Biochemist: The target is a bacterial peptide-methionine (R)-S-oxide reductase: MKKDKEYWKKNLDKMSYEVLRNAATEMPFSGKYNMFFDNGLYKCKGCGNVLFDSKSKFDSGCGWPSFDECIKGSIIYKEDNSLNRKRTEILCSNCDGHLGHVFDDGPTETGLRYCVNSASLNFKKD

The starting binder is a nanobody, numbered sequentially: DVQLVESGGGSVQAGGSLRLSCAASGRTFSTDIYAWFRQAPGKEREFVVAIERDGSRTSYADSVKGRFTISVDNAKDTVYLQMNSLKPEDTAVYYCAAIQLTPTGMGTTPYWGLGTQVTVSS

Predicted complex (target, then binder):
């Protein structure tokens, strides 16, 4: 899905636009899904692509929504070498919207922690 | 290594205003973000507002947008919360927090104040 910058500015609130299109990071603990554990699906706020199931959500204590697994095929992974240790950026596979990063420090059996901005997500309750 | 002392709480009628202060001391230069949280009886502590220490960015919970304003005076190491148009549902203990970010987010540990009571009567 490809849209120009004016489309995204018109259809997204300011914080969601900055996260999805300019790779901004919302402040920790500020997002509405940070301590939110209702059953349902998390969609890309830009395009509606289904990204995460609530069953994969856990409390990491880090101040951002955390998931230990994504929906198959929903995420593009991009190397981010901004520090001596590389991070892996995660993007929506449909609209290329920035979601956050994935780390190997997850506490569950997958060993993964998808660290995601609430501003990139829309929740749909079961 | 950061100590936080809140003040300015009290009782007010609905529609009124209060201004909270949070005096920070200790290693305040290590703080990246100041925040206010609140906890009503029988409820979990909830996010209210945050500000980057240099004042460059703020974030407000939807329930307080347009009514509350955070600010920081780094010369005094003091964080303020101006609360206007107060409602009974704003009744809670308000906690100041100082947050130092880590590169991955793991191990982020907020420093908390002791809290100040705000009571809004209808």
């Amino acid at each position: 899905m490809k849209k120009d910058k004016e489309y995204w500015k018109k259809n997204l609130d300011k914080m969601s636009y900055e996260v999805l299109r300019n790779a901004a990071t919302e402040m920790p603990f500020s997002g509405k899904y940070n301590m939110f554990f209702d059953n349902g699906l998390y969609k890309c706020k830009g395009c509606g692509n289904v990204l995460f199931d609530s069953k994969s959500k856990f409390d990491s204590g880090c101040g951002w929504p955390s998931f230990d697994e994504c929906i198959k095929g929903s995420i593009i992974y991009k190397e981010d070498n901004s520090l001596n240790r590389k991070r892996t950026e995660i993007l929506c596979s449909n609209c290329d919207g920035h979601l956050g990063h994935v780390f190997d420090d997850g506490p569950t059996e997958t060993g993964l922690r998808y660290c995601v901005n609430s501003a990139s997500l829309n929740f749909k309750k079961d | 290594d950061v100590q936080l002392v809140e003040s300015g709480g009290g009782s007010v009628q609905a529609g009124g205003s209060l201004r909270l202060s949070c005096a920070a001391s200790g290693r305040t230069f290590s703080t990246d973000i100041y925040a206010w949280f609140r906890q009503a009886p029988g409820k979990e502590r909830e996010f209210v507002v945050a500000i980057e220490r240099d004042g460059s960015r703020t974030s407000y919970a939807d329930s307080v947008k347009g009514r509350f304003t955070i600010s920081v005076d780094n010369a005094k190491d003091t964080v303020y919360l101006q609360m206007n148009s107060l409602k009974p549902e704003d009744t809670a203990v308000y906690y100041c927090a100082a947050i130092q970010l880590t590169p991955t987010g793991m191990g982020t540990t907020p420093y908390w104040g002791l809290g100040t009571q705000v009571t809004v009567s209808s």

Where do they meet?

Structural biologist: The binder's I33, F37, F47, A50, R57 and parts of CDR3 gather around the target's T25 to S30 loop. CDR3 also reaches the target's C62, F103, D105 and R113. All structures and outcomes here are model predictions, plausible but untested. Each candidate is compared with the baseline, the best design so far.

Biochemist: Take F29S+L101Y. The binder's F29, in CDR1, has no steady contact, while L101, in CDR3, rests on target P28. Does the pair reduce predicted affinity?

Structural biologist: No, it raises it, and this becomes the baseline. S29 makes no lasting contact, but Y101 reaches both P28 and W64 on the target, and binder P103 gains a backbone hydrogen bond to target R85. The broader ring may help, though neither mutation is isolated.

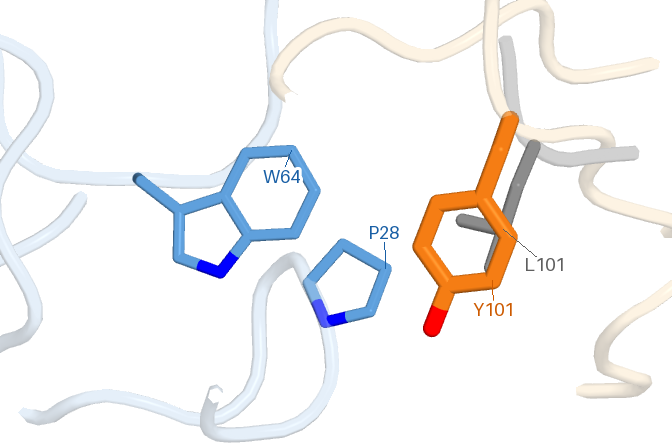
L101Y beside target P28 and W64, with the old side chain gray, the new one orange and target residues blue. These views use one predicted model apiece and draw its polar contacts as dashes; the text counts only contacts that most of the models share.

Biochemist: Binder T104, in CDR3, lies against target F103. How would you rate T104M?

Structural biologist: Very harmful to binding, most likely. Methionine keeps that contact, but the backbone bond to target R85 goes, as does binder T108's packing on target P28. The longer side chain may unsettle the loop.

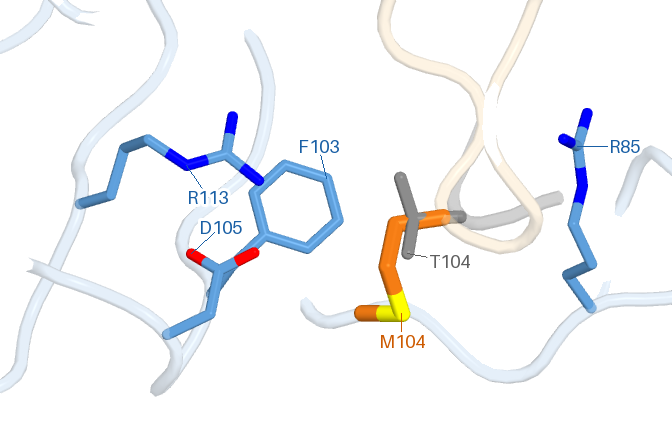
T104M with target R85, F103, D105 and R113.

Biochemist: In CDR2, A50 packs against target M27, and I51 grazes it. Is predicted binding up, down or flat after A50K+I51M?

Structural biologist: Sharply down. The model cannot place the binder reliably, so there are no contacts to interpret. A long, charged lysine may fit poorly where alanine meets methionine, but I51M could also contribute.

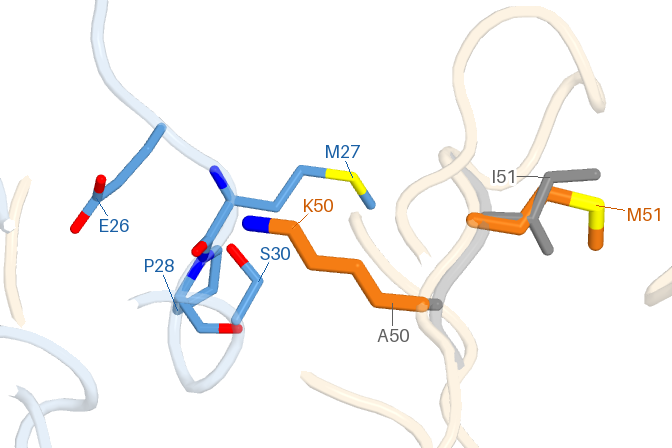
A50K+I51M laid onto the baseline pose, near target E26, M27, P28 and S30.

Biochemist: The backbone of binder P103 hydrogen-bonds to target R85. What is the expected outcome of P103E?

Structural biologist: Binding is likely comparable, and the baseline stays. Glutamate keeps the bond, though binder M106 loses target H101. A contact made through the backbone probably asks little of the side chain.

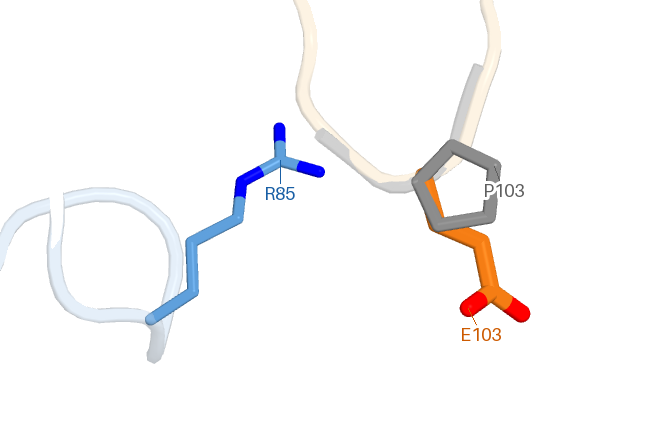
P103E beside target R85.

Biochemist: A50Q+P103L changes the alanine against target M27 and that same proline. True or false: predicted binding changes very little.

Structural biologist: False; it deteriorates badly, and no convincing pose emerges. Both candidates that enlarge A50 fare this way, suggesting tight space, although each carries another mutation.

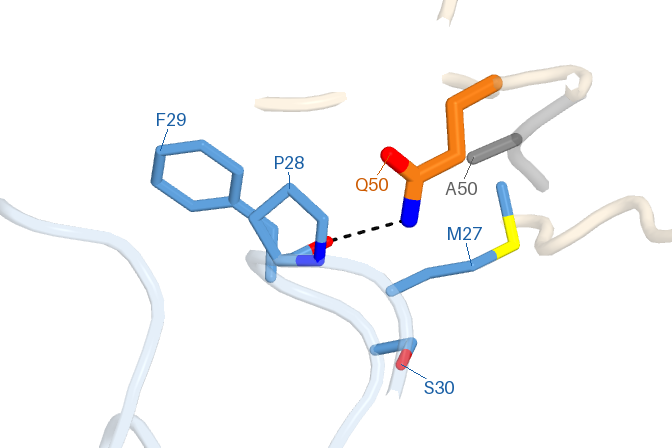
A50Q near target M27, P28, F29 and S30.

Biochemist: S59, in CDR2, also sits against target M27. Does S59L+P103Q, again replacing the proline bonded to target R85, reduce predicted affinity?

Structural biologist: Yes, greatly, and the docking is uncertain. Since glutamate is tolerated at 103, I suspect leucine crowds target M27, but the effects cannot be separated.

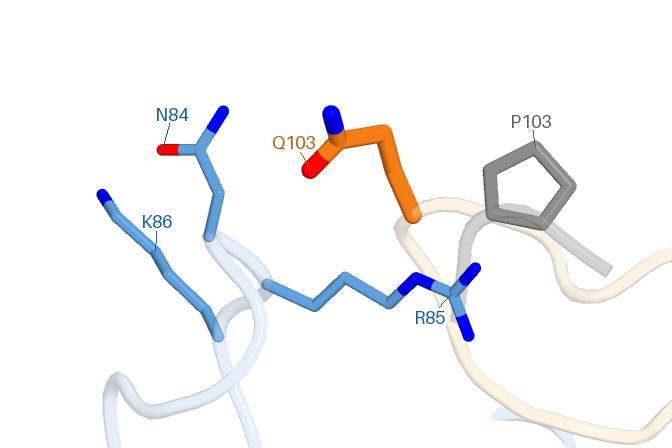
P103Q near target N84, R85 and K86.

Biochemist: R57, in CDR2, hydrogen-bonds to the backbone of target T25 and packs along M27. Rate R57H+P103F, which also swaps that proline.

Structural biologist: Harmful to binding, most likely. The new phenylalanine keeps the backbone bond to target R85, whereas histidine loses T25 and only brushes M27. It probably lacks arginine's reach.

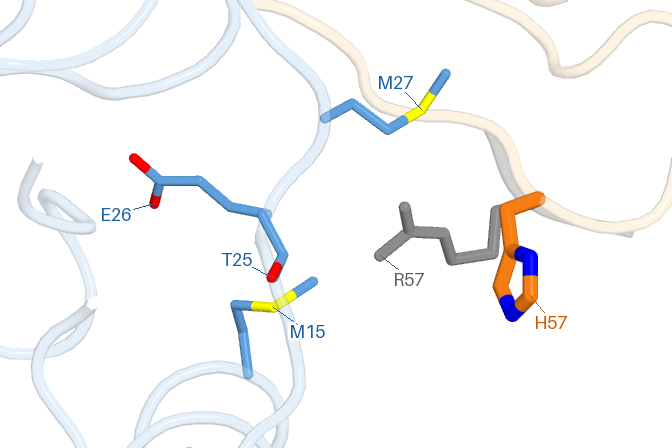
R57H with target M15, T25, E26 and M27.

Biochemist: And R57W alone, replacing the same arginine at target T25 and M27: up, down or flat?

Structural biologist: Predicted binding is far down. Tryptophan lies on target M27 and P28, but the T25 bond disappears and the binder shifts. Its I33 and A50 leave M27, and a new salt bridge from binder R45 to target D59 does not compensate. Arginine's long hydrogen-bond donor seems to help set the pose.

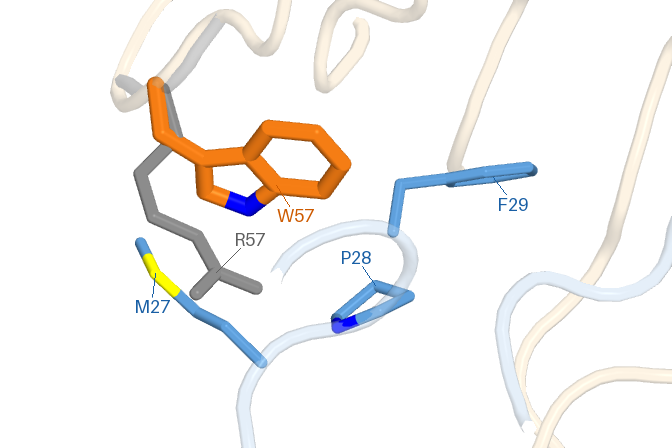
R57W near target M27, P28 and F29, with the old binder laid onto the new pose.

Biochemist: Binder Y101 covers target P28 and W64. What do you expect from Y101D?

Structural biologist: Binding is likely much impaired. Aspartate holds neither residue, and the backbone bond to target R85 is lost. A short, charged side chain is presumably a poor partner for those largely nonpolar rings.

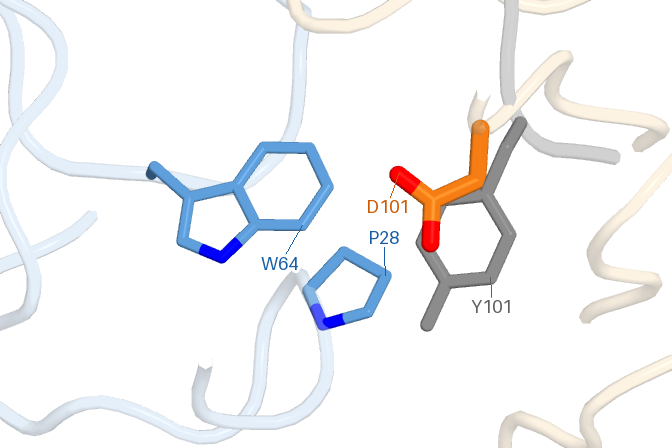
Y101D beside target P28 and W64.

Biochemist: I33, in CDR1, touches target M27 and P28; M106, in CDR3, touches target H101, F103 and C115. True or false: I33W+M106F leaves predicted binding nearly unchanged.

Structural biologist: False; it falls steeply. W33 adds target W64, but the pose moves, and F106 trades methionine's partners for target D105. Binder F47, A50 and Y101 lose contacts too. The added bulk may push the binder out of register.

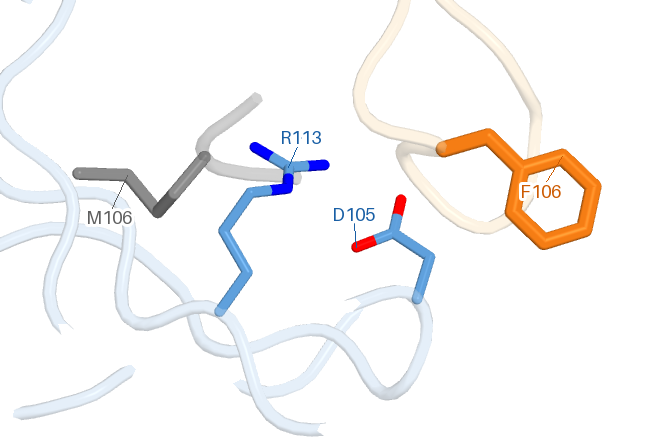
M106F near target D105 and R113, with the old binder laid onto the new pose.

Biochemist: Binder T58 is at the edge of target M27, and G107, in CDR3, skims target C62 and W64. Does T58N+G107S reduce predicted affinity?

Structural biologist: Yes, by a lot. N58 remains peripheral, and S107 hydrogen-bonds to the backbone of target C62. However, binder M106 loses target H101 and F103, and binder T108 loses P28. The new bond may come at the cost of neighboring packing.

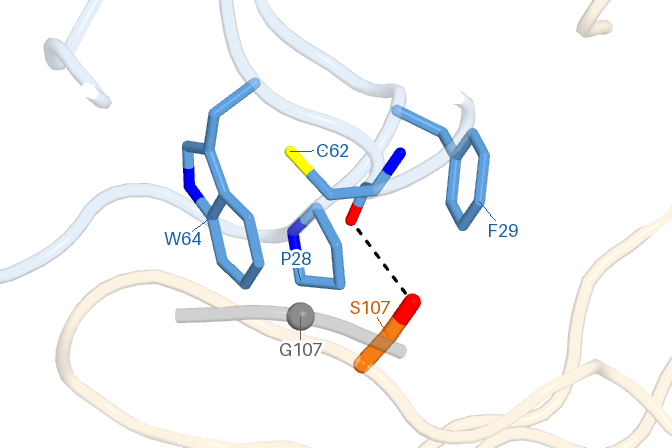
G107S with target P28, F29, C62 and W64.

Biochemist: How would you rate G107W, at that same lightly touching glycine?

Structural biologist: Beneficial to binding, most likely, and it becomes the baseline. Tryptophan spreads over target C62, D105 and R113. Binder P103 and T104 gain target L83, and P103's backbone bond moves from R85 to R87, while binder Y101 releases P28. The broad indole probably covers surface that glycine leaves bare.

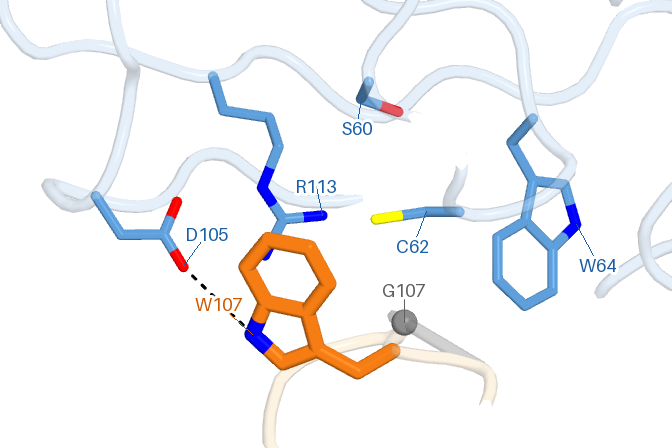
G107W with target S60, C62, W64, D105 and R113.

Biochemist: Binder I51 grazes target M27, while P103 now meets target L83 and bonds to R87. Up, down or flat after I51F+P103A?

Structural biologist: Predicted binding is far down, with no dependable pose. Both candidates that alter I51 share this result. It might support CDR2 from within, but nothing isolates it.

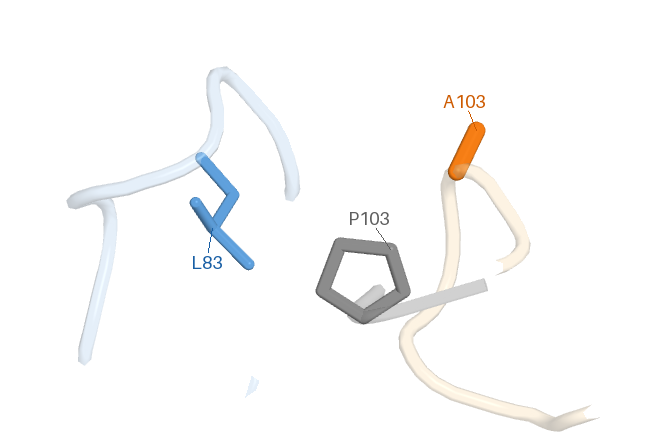
P103A near target L83, with the variant laid onto the baseline pose.

Biochemist: Binder Y101 now rests only on target W64, and G105's backbone bonds to target R113. What is the expected outcome of Y101L+G105Q?

Structural biologist: Binding is likely improved, so both are carried forward. The restored leucine returns to target P28. Q105 keeps the R113 bond and adds packing on target F103, and binder M106 gains its own backbone bond to R113, although P103 loses target L83 and W107 loses D105. Glutamine may seat the loop better, but the gain belongs to the pair.

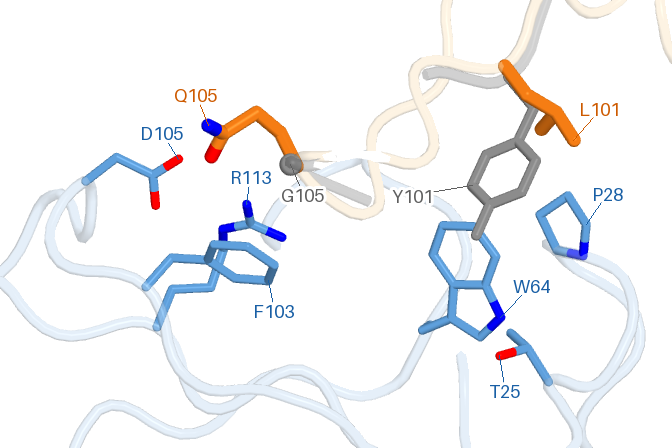
Y101L+G105Q with target T25, P28, W64, F103, D105 and R113.

Biochemist: Binder S59 now just brushes target M27 and S30, and W107 leans on target R113. True or false: S59M+W107Y has little effect on predicted binding.

Structural biologist: False; it weakens considerably. M59 makes only glancing contacts. Y107 packs on target C62 and R113 and hydrogen-bonds to D105, yet binder M106 loses target H101 and its bond to R113. Disturbing M106 may outweigh the new bond, though either mutation could be responsible.

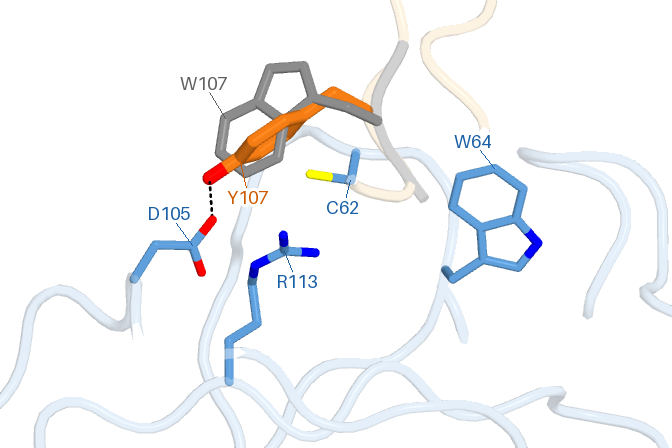
W107Y with target C62, W64, D105 and R113.

Biochemist: Binder P103 still bonds to target R87 through its backbone. Does P103K reduce predicted affinity?

Structural biologist: No, it leaves it about as is, and proline stays. The bond persists, and binder L101 picks up target W64. With both glutamate and lysine tolerated, charge seems to matter little here.

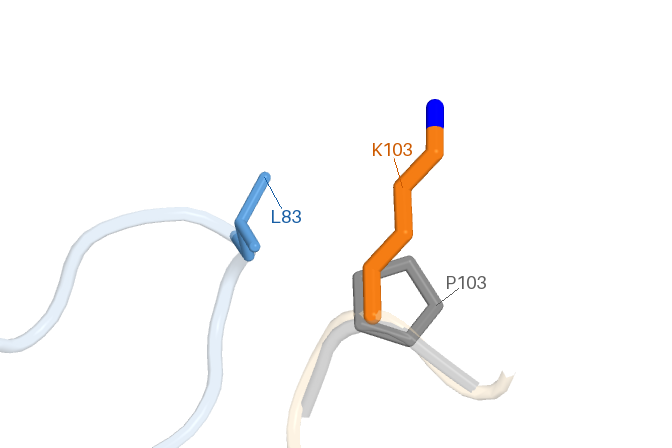
P103K beside target L83.

Biochemist: Binder M106 nestles among target W64, H101, F103 and C115 and bonds to R113. T108 touches target P28, F29, C62 and W64 and bonds to C62's backbone. Rate M106T+T108D.

Structural biologist: Very harmful to binding, most likely. The pose shifts, T106 reaches only target C62, and D108 has no stable partner. Threonine is probably too short to replace methionine, and aspartate ill suited to such nonpolar surroundings.

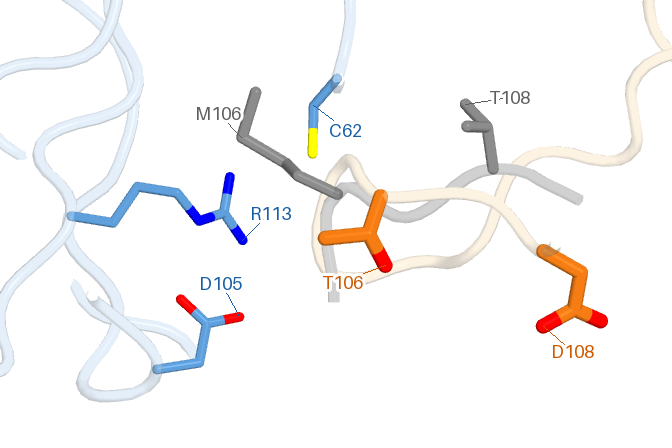
M106T+T108D near target C62, D105 and R113, with the old binder laid onto the new pose.

Biochemist: Binder T104 now lies on target L83 and R85. Up, down or flat after T104V+M106F, which also replaces that enclosed methionine?

Structural biologist: Predicted binding is down. Valine keeps both partners. F106 retains most of methionine's, including the bond to target R113, but exchanges H101 for T25. Such similar contacts do not clearly explain the drop.

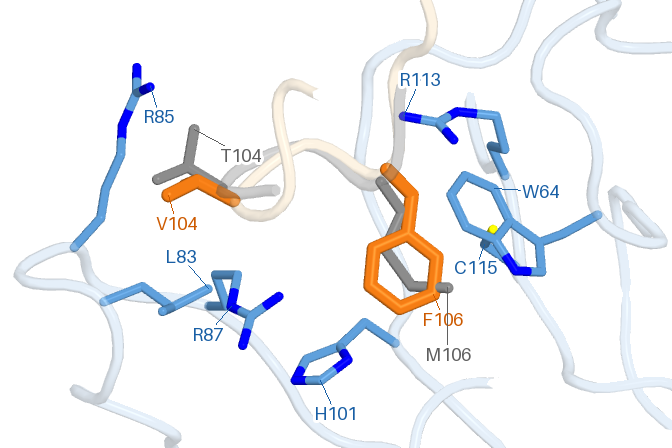
T104V+M106F with target W64, L83, R85, R87, H101, R113 and C115.

Biochemist: Which design is best overall?

Structural biologist: The one carrying F29S+G105Q+G107W, with leucine back at 101. It is predicted to bind far better than the start, and its modelled interface is confident.

Its sequence is: DVQLVESGGGSVQAGGSLRLSCAASGRTSSTDIYAWFRQAPGKEREFVVAIERDGSRTSYADSVKGRFTISVDNAKDTVYLQMNSLKPEDTAVYYCAAIQLTPTQMWTTPYWGLGTQVTVSS

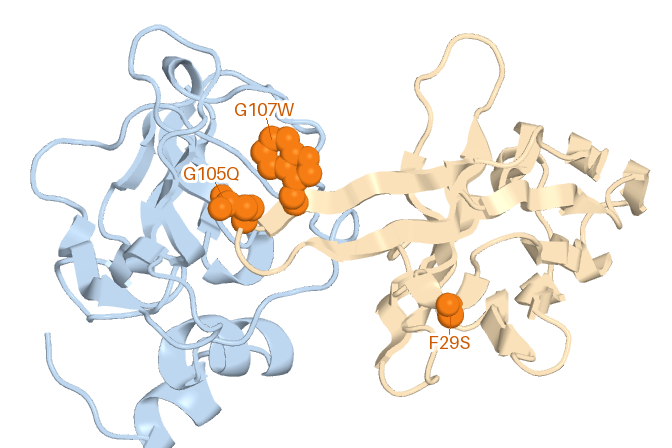
The final complex, target pale blue and binder pale orange, with side chains that differ from the start as orange spheres.

Biochemist: So what does this target want from a binder?

Structural biologist: The predictions favor nonpolar cover for the target's M27, P28 and F29, supplied by binder I33, F37, F47, I99 and L101, with arginine at 57 reaching the backbone of target T25. Tyrosine also serves at 101.

In CDR3, they favor threonine at 104 against target L83 and R85, glutamine at 105 against target F103, flexible methionine at 106 among target W64, H101, F103 and C115, and tryptophan at 107 over target R113. Binder T108 spans target P28, F29, C62 and W64. Backbone hydrogen bonds tie the loop to target R87 and R113, and binder position 103 accepts either charge.

They argue against aspartate at binder position 101, methionine at 104 and aromatic replacements for R57. Less certainly, because those mutations come in pairs, they discourage larger residues at 33, 50 and 59 and changes to I51, M106 or T108. A new hydrogen bond or salt bridge is not expected to help if it displaces the packing around it.